# A nanobody against a T9SS C-terminal target domain-containing protein

The target is a T9SS C-terminal target domain-containing protein from Chryseotalea sanaruensis.

Target sequence: MTNARSLQITPDCDQFNVKVTVDQNNKVVLEVTGLKGKQLLHLVGNKGFAKQNISEEELNNLGKGSYVLIVIDQKGSENFCQKHVDFTIN

Starting nanobody, numbered sequentially along the chain: QVQLVESGGGLVQSGDSLRLSCTASGRISDDFTLGWYRQAPGKRRELVADIFIGGLTLYADSVKGRFTISRDNTKDTVYLQMNSLKPEDTAVYYCNAWNRNTGVNYWGKGTQVTVSS

Predicted structure:
């Protein structure tokens, strides 16, 4: 029989929600609800852009391109909830 | 269900290389972001590298230029090539698969990497 760790309960991430909108002035608005721990942001874009621990301020200094924002709720030393959100700067 | 099994960890000297492998028991589709995370004693689990659909990669600043993530979907396997290892890289390394369609994370049980000075 497997031990308790091989049957690890996936953290309940249903209340962790992320929305990104980009307005007509290319302002990126990040809305995060249900955050229980430390928020971490990582960004990957086309043309090789990648940055760990990006700030919300940095989201508003992006060049034209397509991006994936990785938003993590780190709710403890071993617990992650994460969502990936695509957006485009035109 | 996807089960992930890591291998390739061990005890090495500063400056050495290791290659970690993580094999999925279920099919890894193009819908998965695959990654490596690590947890050192007394620290939170942190991202080491992700590889996305289309081959885009993200690396922690502390490993850029030394570590390379790759995937082979024909073998349902993700790799982490670790070069120029430092004592600061000592950690349990975990494989991660994140399903974009369901939002579910799958984690391996981890493999220990220890780098002596």

Every structure and binding outcome here is computed, and none has been measured.

## The binder's CDR2

The first mutant has lysine in place of the binder's Leu58. The starting design, our current lead, has no reliable pose on the target, so the leucine has no known partners. On predicted binding, is this one to keep or toss?

Result: Toss; predicted binding worsens. The mutant has no reliable pose either, so contacts cannot explain the decline.

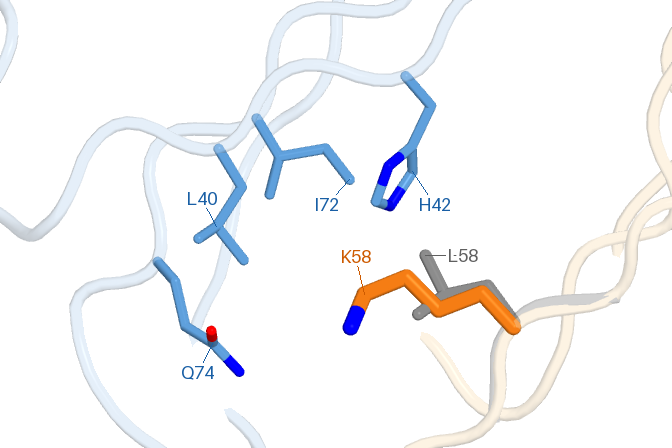
Lysine in place of Leu58 near the target's Leu40, His42, Ile72 and Gln74, with the old binder laid onto the new pose, the old side chain gray, the new one orange and target residues blue. Each close-up shows one of several predicted models, with close polar atoms joined by dashes; the text follows the consensus of the predictions, so the two can differ.

Next door, alanine in place of Thr57 removes a hydroxyl and a methyl from a residue with no established contacts. How does this mutant's modelled binding compare with the current lead's?

Result: It is predicted to bind worse. Its placement remains uncertain, and the cause is unclear.

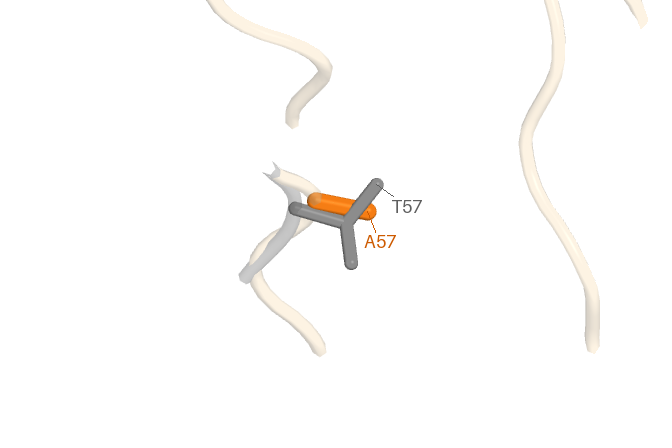
Alanine in place of Thr57, with the old binder laid onto the new pose and no target residue close enough to draw.

Serine in place of Leu58, whose partners are still unknown, puts a small polar group where a hydrophobic one stood. Does that weaken predicted binding?

Result: Yes, predicted binding is weaker. No trustworthy pose emerges to show why.

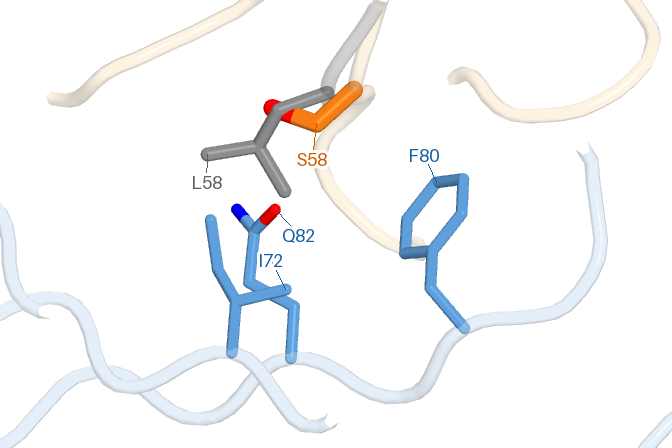
Serine in place of Leu58 near the target's Ile72, Phe80 and Gln82, with the old binder laid onto the new pose.

Glycine in place of the same Leu58 removes the side chain altogether. Would you keep this mutant or drop it?

Result: Drop it; computed binding suffers, again without a dependable pose. Leucine may offer something that lysine, serine and glycine lack.

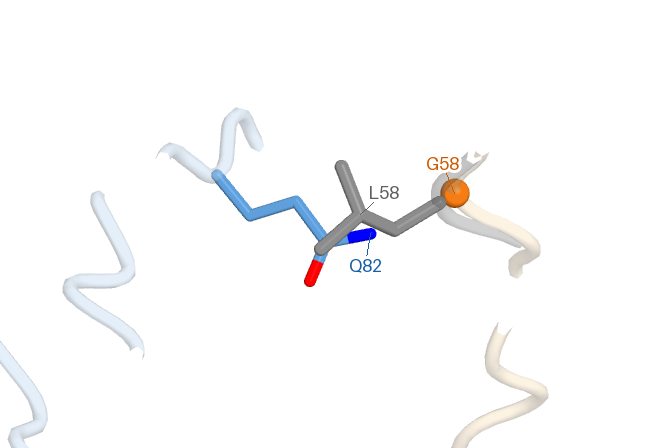
Glycine in place of Leu58 near the target's Gln82, with the old binder laid onto the new pose.

Proline in place of the binder's Phe52, which also has no assigned partners, removes an aromatic ring and constrains the backbone. Can you say whether it raises predicted binding?

Result: It doesn't; it lowers predicted binding. With the complex unresolved, lost bulk and a distorted loop are both only guesses.

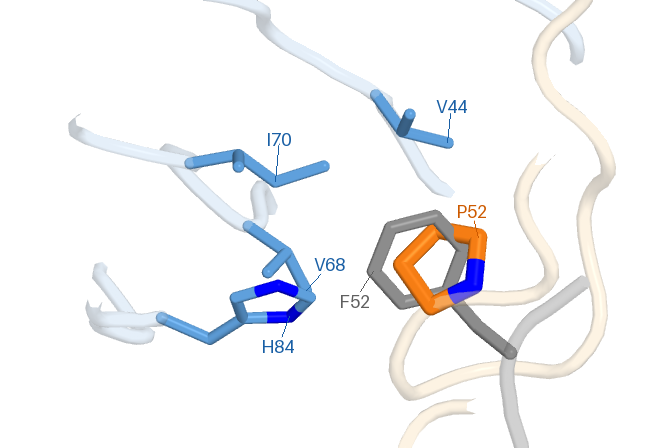
Proline in place of Phe52, with the target's Val44, Val68, Ile70 and His84.

Glutamine in place of the binder's Tyr59 exchanges a ring with no known contacts for a flexible amide. Keep or toss?

Result: Either; predicted binding is about the same. The pose stays uncertain, and the current lead retains its tyrosine.

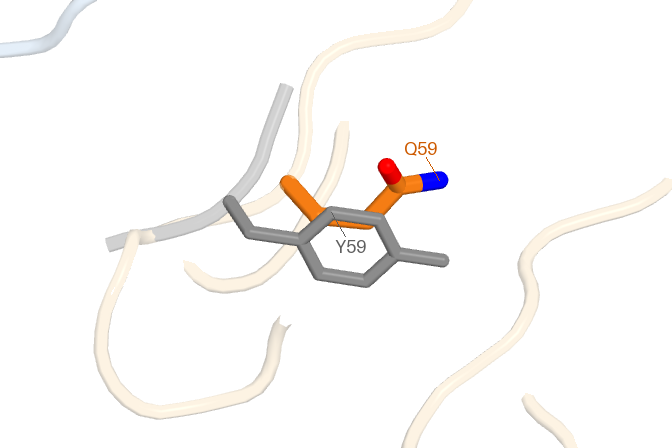
Glutamine in place of Tyr59, with no target residue close enough to draw.

## CDR3, CDR2 and the target's strands

In CDR3, glutamate in place of Gly103 adds a negative charge where there was neither a side chain nor an established contact. How does this mutant compare with the current lead?

Result: It is predicted to bind far better, and it becomes the current lead. The binder now has a well-defined pose, with Glu103 lying against the target's Lys83 and forming a salt bridge to it. That charge pair probably helps fix the nanobody's position.

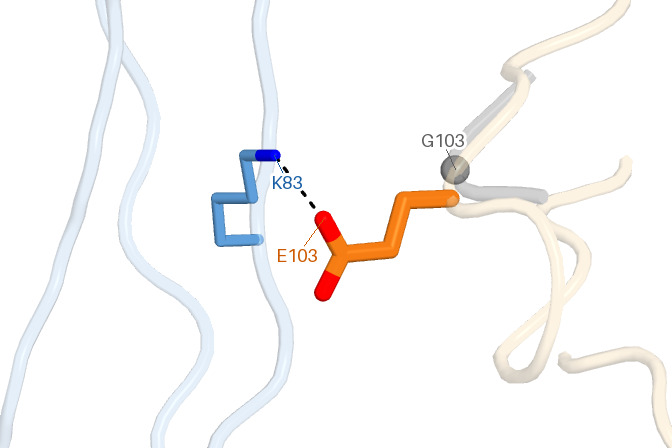
Glutamate in place of Gly103, with the target's Lys83.

In this pose, the binder's Leu58 rests on the target's His42, Val44, Ala50 and Lys51. Does phenylalanine in place of Leu58 weaken modelled binding?

Result: No, modelled binding is essentially unchanged, and the current lead keeps leucine. The ring retains His42 but exchanges the other partners for the target's Gln52 and Ile70. Elsewhere, the binder's Leu47 gains contact with Ile70, while its Arg44 loses a hydrogen bond to the target's Gln74. Gains and losses seem to cancel.

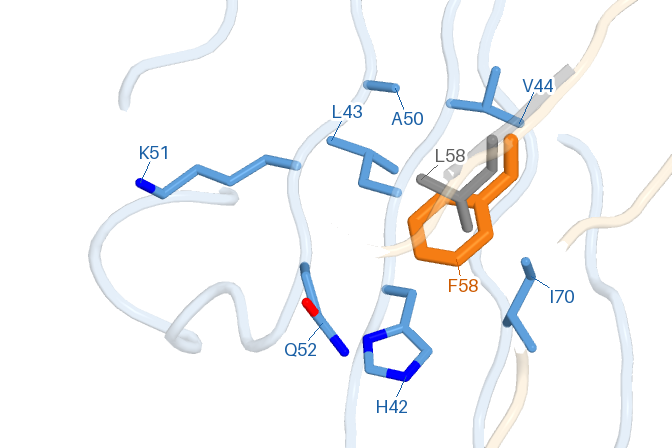
Phenylalanine in place of Leu58, with target residues including His42, Val44, Gln52 and Ile70.

The binder's Phe52 covers a hydrophobic patch formed by the target's Val44, Val68 and Ile70. Would you keep or drop a mutant with glycine in place of Phe52?

Result: Drop it; predicted binding suffers badly, and the defined pose is lost. Glycine has no side chain to cover the patch, and its flexibility may also loosen the loop.

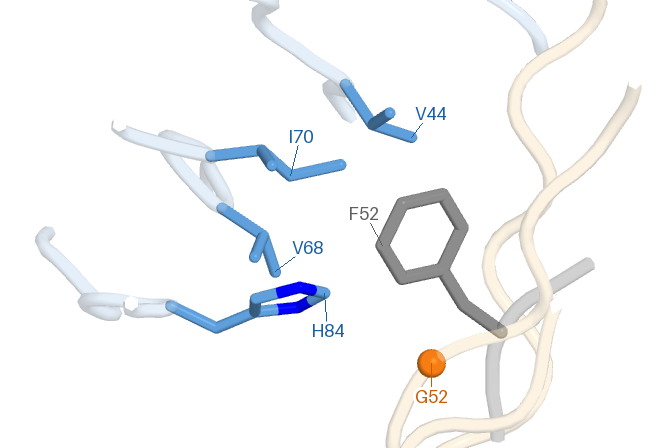
Glycine in place of Phe52, with the target's Val44, Val68, Ile70 and His84.

Isoleucine in place of Leu58 preserves size and hydrophobicity against the target's His42, Val44, Ala50 and Lys51. Does this substitution raise predicted binding?

Result: It doesn't; predicted binding falls sharply, and no reliable pose remains. Isoleucine branches right beside the backbone, whereas leucine and phenylalanine branch farther out, so shape may matter here as well as hydrophobicity.

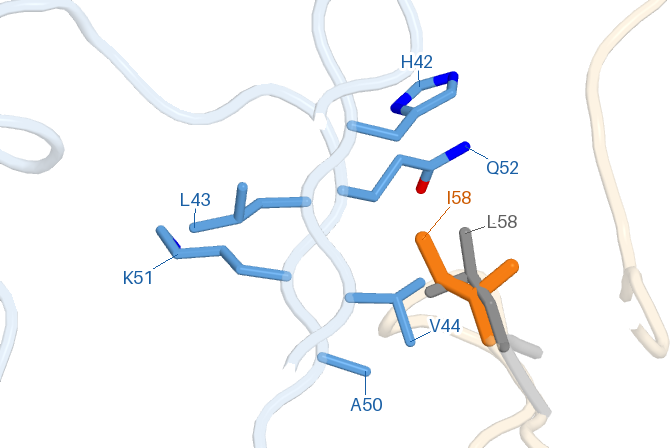
Isoleucine in place of Leu58, with target residues including His42, Val44, Ala50 and Lys51.

Aspartate in place of Leu58 brings a negative charge to the same target residues, Lys51 among them. Keep or toss?

Result: Toss; computed binding is far worse, and the binder no longer docks convincingly. A nearby lysine does not guarantee a salt bridge. Stripping water from a carboxylate beside Val44 and Ala50 probably costs too much.

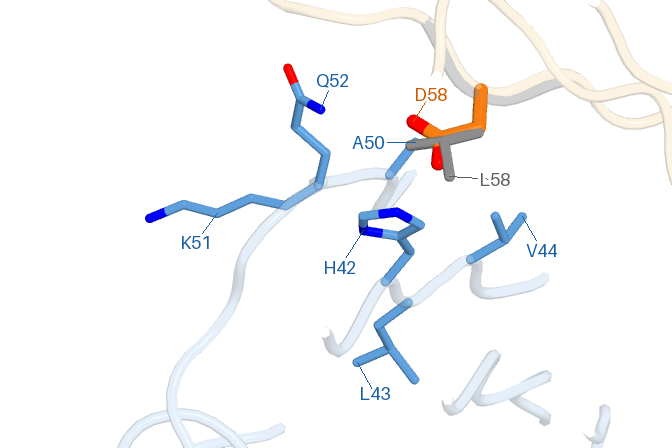
Aspartate in place of Leu58, laid onto the earlier design's pose beside target residues including His42, Val44, Ala50 and Lys51.

Trp98, in the binder's CDR3, lies along the target's Gln82, Lys83 and His84 and hydrogen-bonds to the backbone of Gln82. With serine in place of Trp98, how does the mutant compare with the current lead?

Result: It is predicted to bind far worse, with no settled pose. Serine is probably too short to reach that backbone and too small to replace the broad ring.

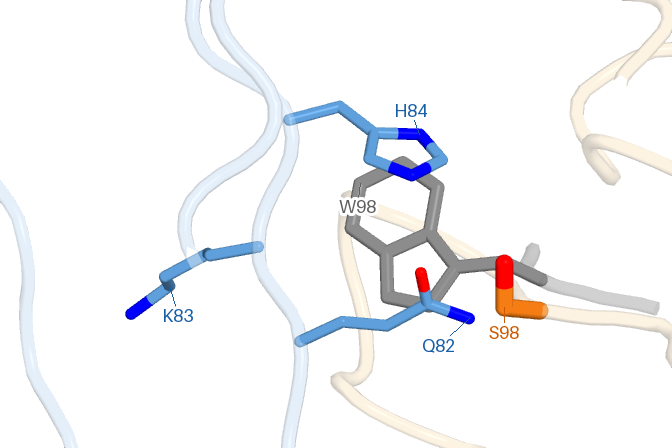
Serine in place of Trp98, with the target's Gln82, Lys83 and His84.

Aspartate in place of Phe52 puts a short acidic side chain where the ring meets the target's Val44, Val68 and Ile70. Is predicted binding weaker?

Result: Yes, predicted binding is much weaker, and the pose becomes uncertain. These nonpolar side chains offer a carboxylate nothing to pair with, so burying it there is likely unfavorable.

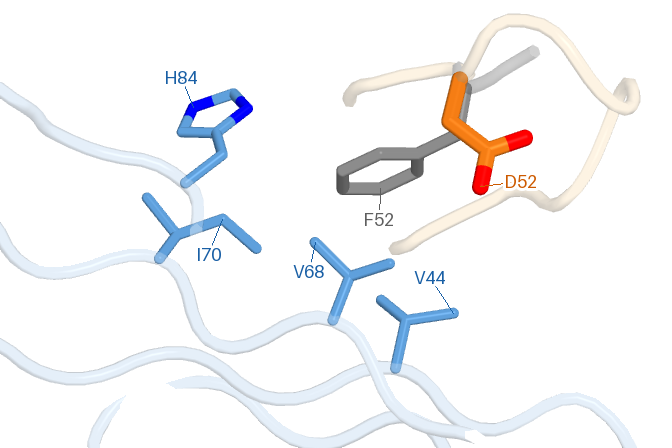
Aspartate in place of Phe52, laid onto the earlier design's pose beside the target's Val44, Val68, Ile70 and His84.

Glutamine in place of Glu103 keeps the shape of the residue that forms the salt bridge with the target's Lys83, but removes its charge. Would you keep it or drop it?

Result: Drop it; modelled binding suffers. Gln103 still touches Lys83 and forms a hydrogen bond to it, while the binder's Arg44 loses its bond to the target's Gln74. Because the two side chains are so alike, the charge itself appears to contribute.

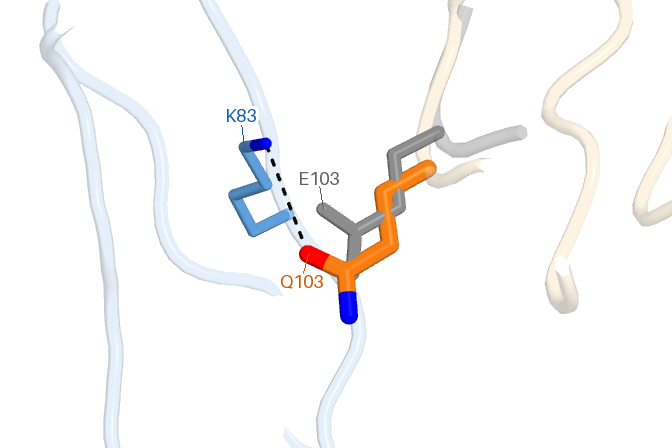
Glutamine in place of Glu103, with the target's Lys83.

Tyrosine in place of Leu58 offers the target's His42, Val44, Ala50 and Lys51 a ring tipped with a hydroxyl. Can you say whether it raises predicted binding?

Result: It doesn't; predicted binding drops steeply, and the mutant cannot be placed reliably. Phenylalanine is tolerated here, which points to the hydroxyl. It may be crowded or buried without a partner.

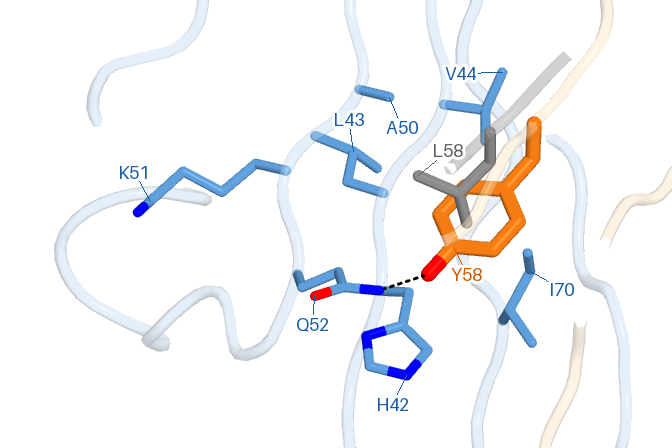
Tyrosine in place of Leu58, with target residues including His42, Val44, Gln52 and Ile70.

Arg100, in the binder's CDR3, forms a salt bridge with the target's Asp86. Is leucine in place of Arg100 a substitution to keep or toss?

Result: Toss; expected binding is far worse, and no dependable pose survives. Leucine cannot pair with an acid, so the missing salt bridge is a plausible cause, though the loop's shape could also change.

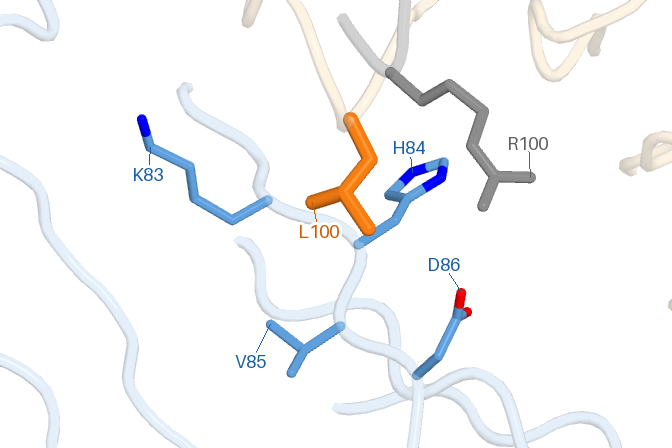
Leucine in place of Arg100, laid onto the earlier design's pose beside the target's Lys83, His84, Val85 and Asp86.

## Around the target's Ile70 and His84

Asp50, in the binder's CDR2, makes no consistent contact with the target. With tyrosine in place of Asp50, how does the mutant compare with the current lead?

Result: It is predicted to bind better and becomes the current lead, carrying Glu103 with it. Tyr50 presses against the target's Ile70 and His84 and hydrogen-bonds to Gln82. The binder's Arg44 also shifts a hydrogen bond from the target's Gln74 to the backbone of Gly76. Tyrosine seems to fill space that aspartate left unused, with a ring for packing and a hydroxyl for the polar neighbor.

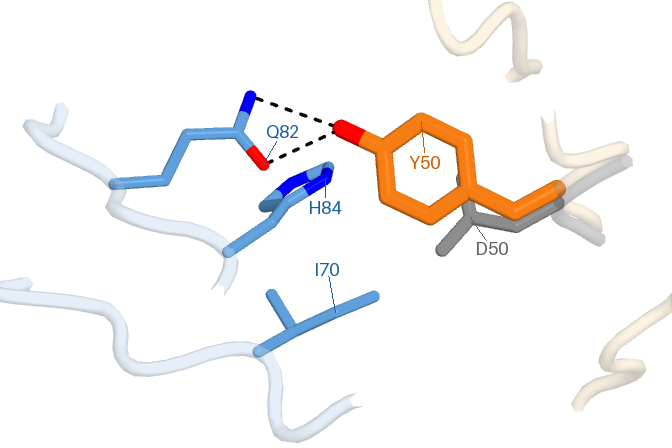
Tyrosine in place of Asp50, with the target's Ile70, Gln82 and His84.

The binder's Trp98 now rests on the target's Lys83 and His84, still bonded to the backbone of Gln82. Does glutamine in place of Trp98 weaken predicted binding?

Result: Yes, predicted binding is far weaker. Gln98 touches and hydrogen-bonds to His84 but loses Lys83 and the bond to Gln82. The backbone of the binder's Arg45 also loses its hydrogen bond to the target's Gln74. As with serine, a smaller polar side chain apparently cannot supply tryptophan's combination of flat surface and well-placed donor.

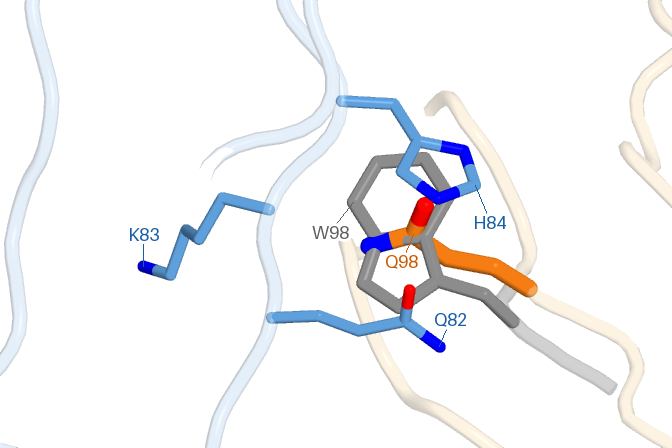
Glutamine in place of Trp98, with the target's Gln82, Lys83 and His84.

Leucine in place of Phe52 sets a smaller, nonaromatic side chain against the target's Val44, Val68 and Ile70. Would you keep this mutant or drop it?

Result: Keep it; predicted binding improves greatly, making it the current lead. Leu52 holds on to Val44 and Val68 but leaves Ile70, which Tyr50 also covers. Unlike proline, glycine or aspartate, leucine offers a sizeable hydrophobic side chain, and it may fit beside Tyr50 more easily than phenylalanine does. It is only tried with Tyr50 present, so this remains an inference.

The framework shifts too. The binder's Gln39 moves its hydrogen bond from the backbone of the target's Ser77 to the side chain, and Arg45 settles against that serine. The binder's Arg44 gives up packing on Gln74 and its bond to Gly76, and approaches the target's like-charged Lys38. These changes do not readily explain so large a predicted gain.

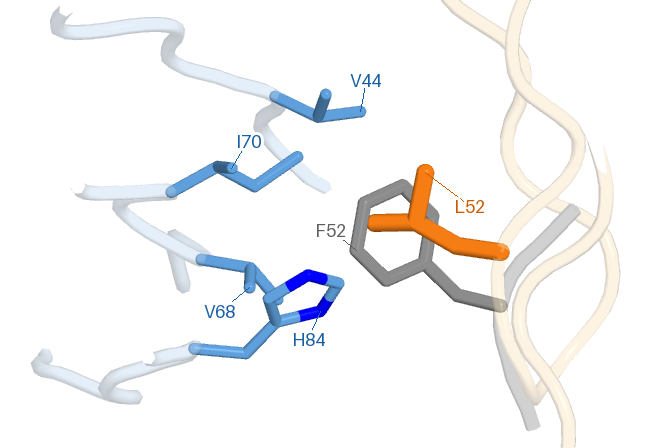
Leucine in place of Phe52, with the target's Val44, Val68, Ile70 and His84.

## The whole interface

The best design overall carries Tyr50, Leu52 and Glu103. It has a well-defined modelled pose and is predicted to bind far better than the starting nanobody.

Final sequence: QVQLVESGGGLVQSGDSLRLSCTASGRISDDFTLGWYRQAPGKRRELVAYILIGGLTLYADSVKGRFTISRDNTKDTVYLQMNSLKPEDTAVYYCNAWNRNTEVNYWGKGTQVTVSS

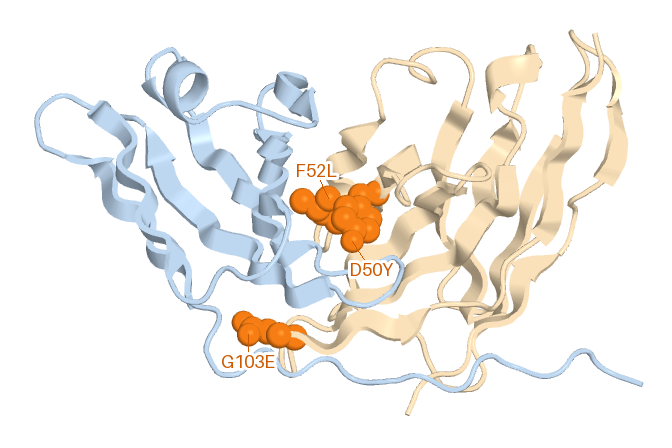
The final complex, with the target pale blue, the binder pale orange and the side chains that differ from the start shown as orange spheres.

On the hydrophobic face of the target's strands, the predictions favor well-fitted nonpolar side chains from CDR2. They prefer leucine at binder position 52, against Val44 and Val68, and tyrosine at 50, covering Ile70 and bonding to Gln82. Position 58, over His42, Val44, Ala50 and Lys51, accepts leucine or phenylalanine.

Along the target's Gln82 to His84, they favor tryptophan at binder position 98 and a negative charge at 103, facing Lys83. Arginine is favored over leucine at 100, although its earlier salt bridge to Asp86 is not among the final contacts.

The framework also contributes, through positions that no mutant tests. The binder's Tyr37 and Trp107 meet the target's Phe80, Gln39 bonds to Ser77, and Arg45 forms a salt bridge with Glu78.

The predictions argue against putting charge on the hydrophobic patch, stripping the side chain from 52 or 58, replacing Trp98 with a smaller polar residue, or neutralizing Glu103. They also counsel caution with seemingly conservative substitutions, since even isoleucine is a poor stand-in for Leu58.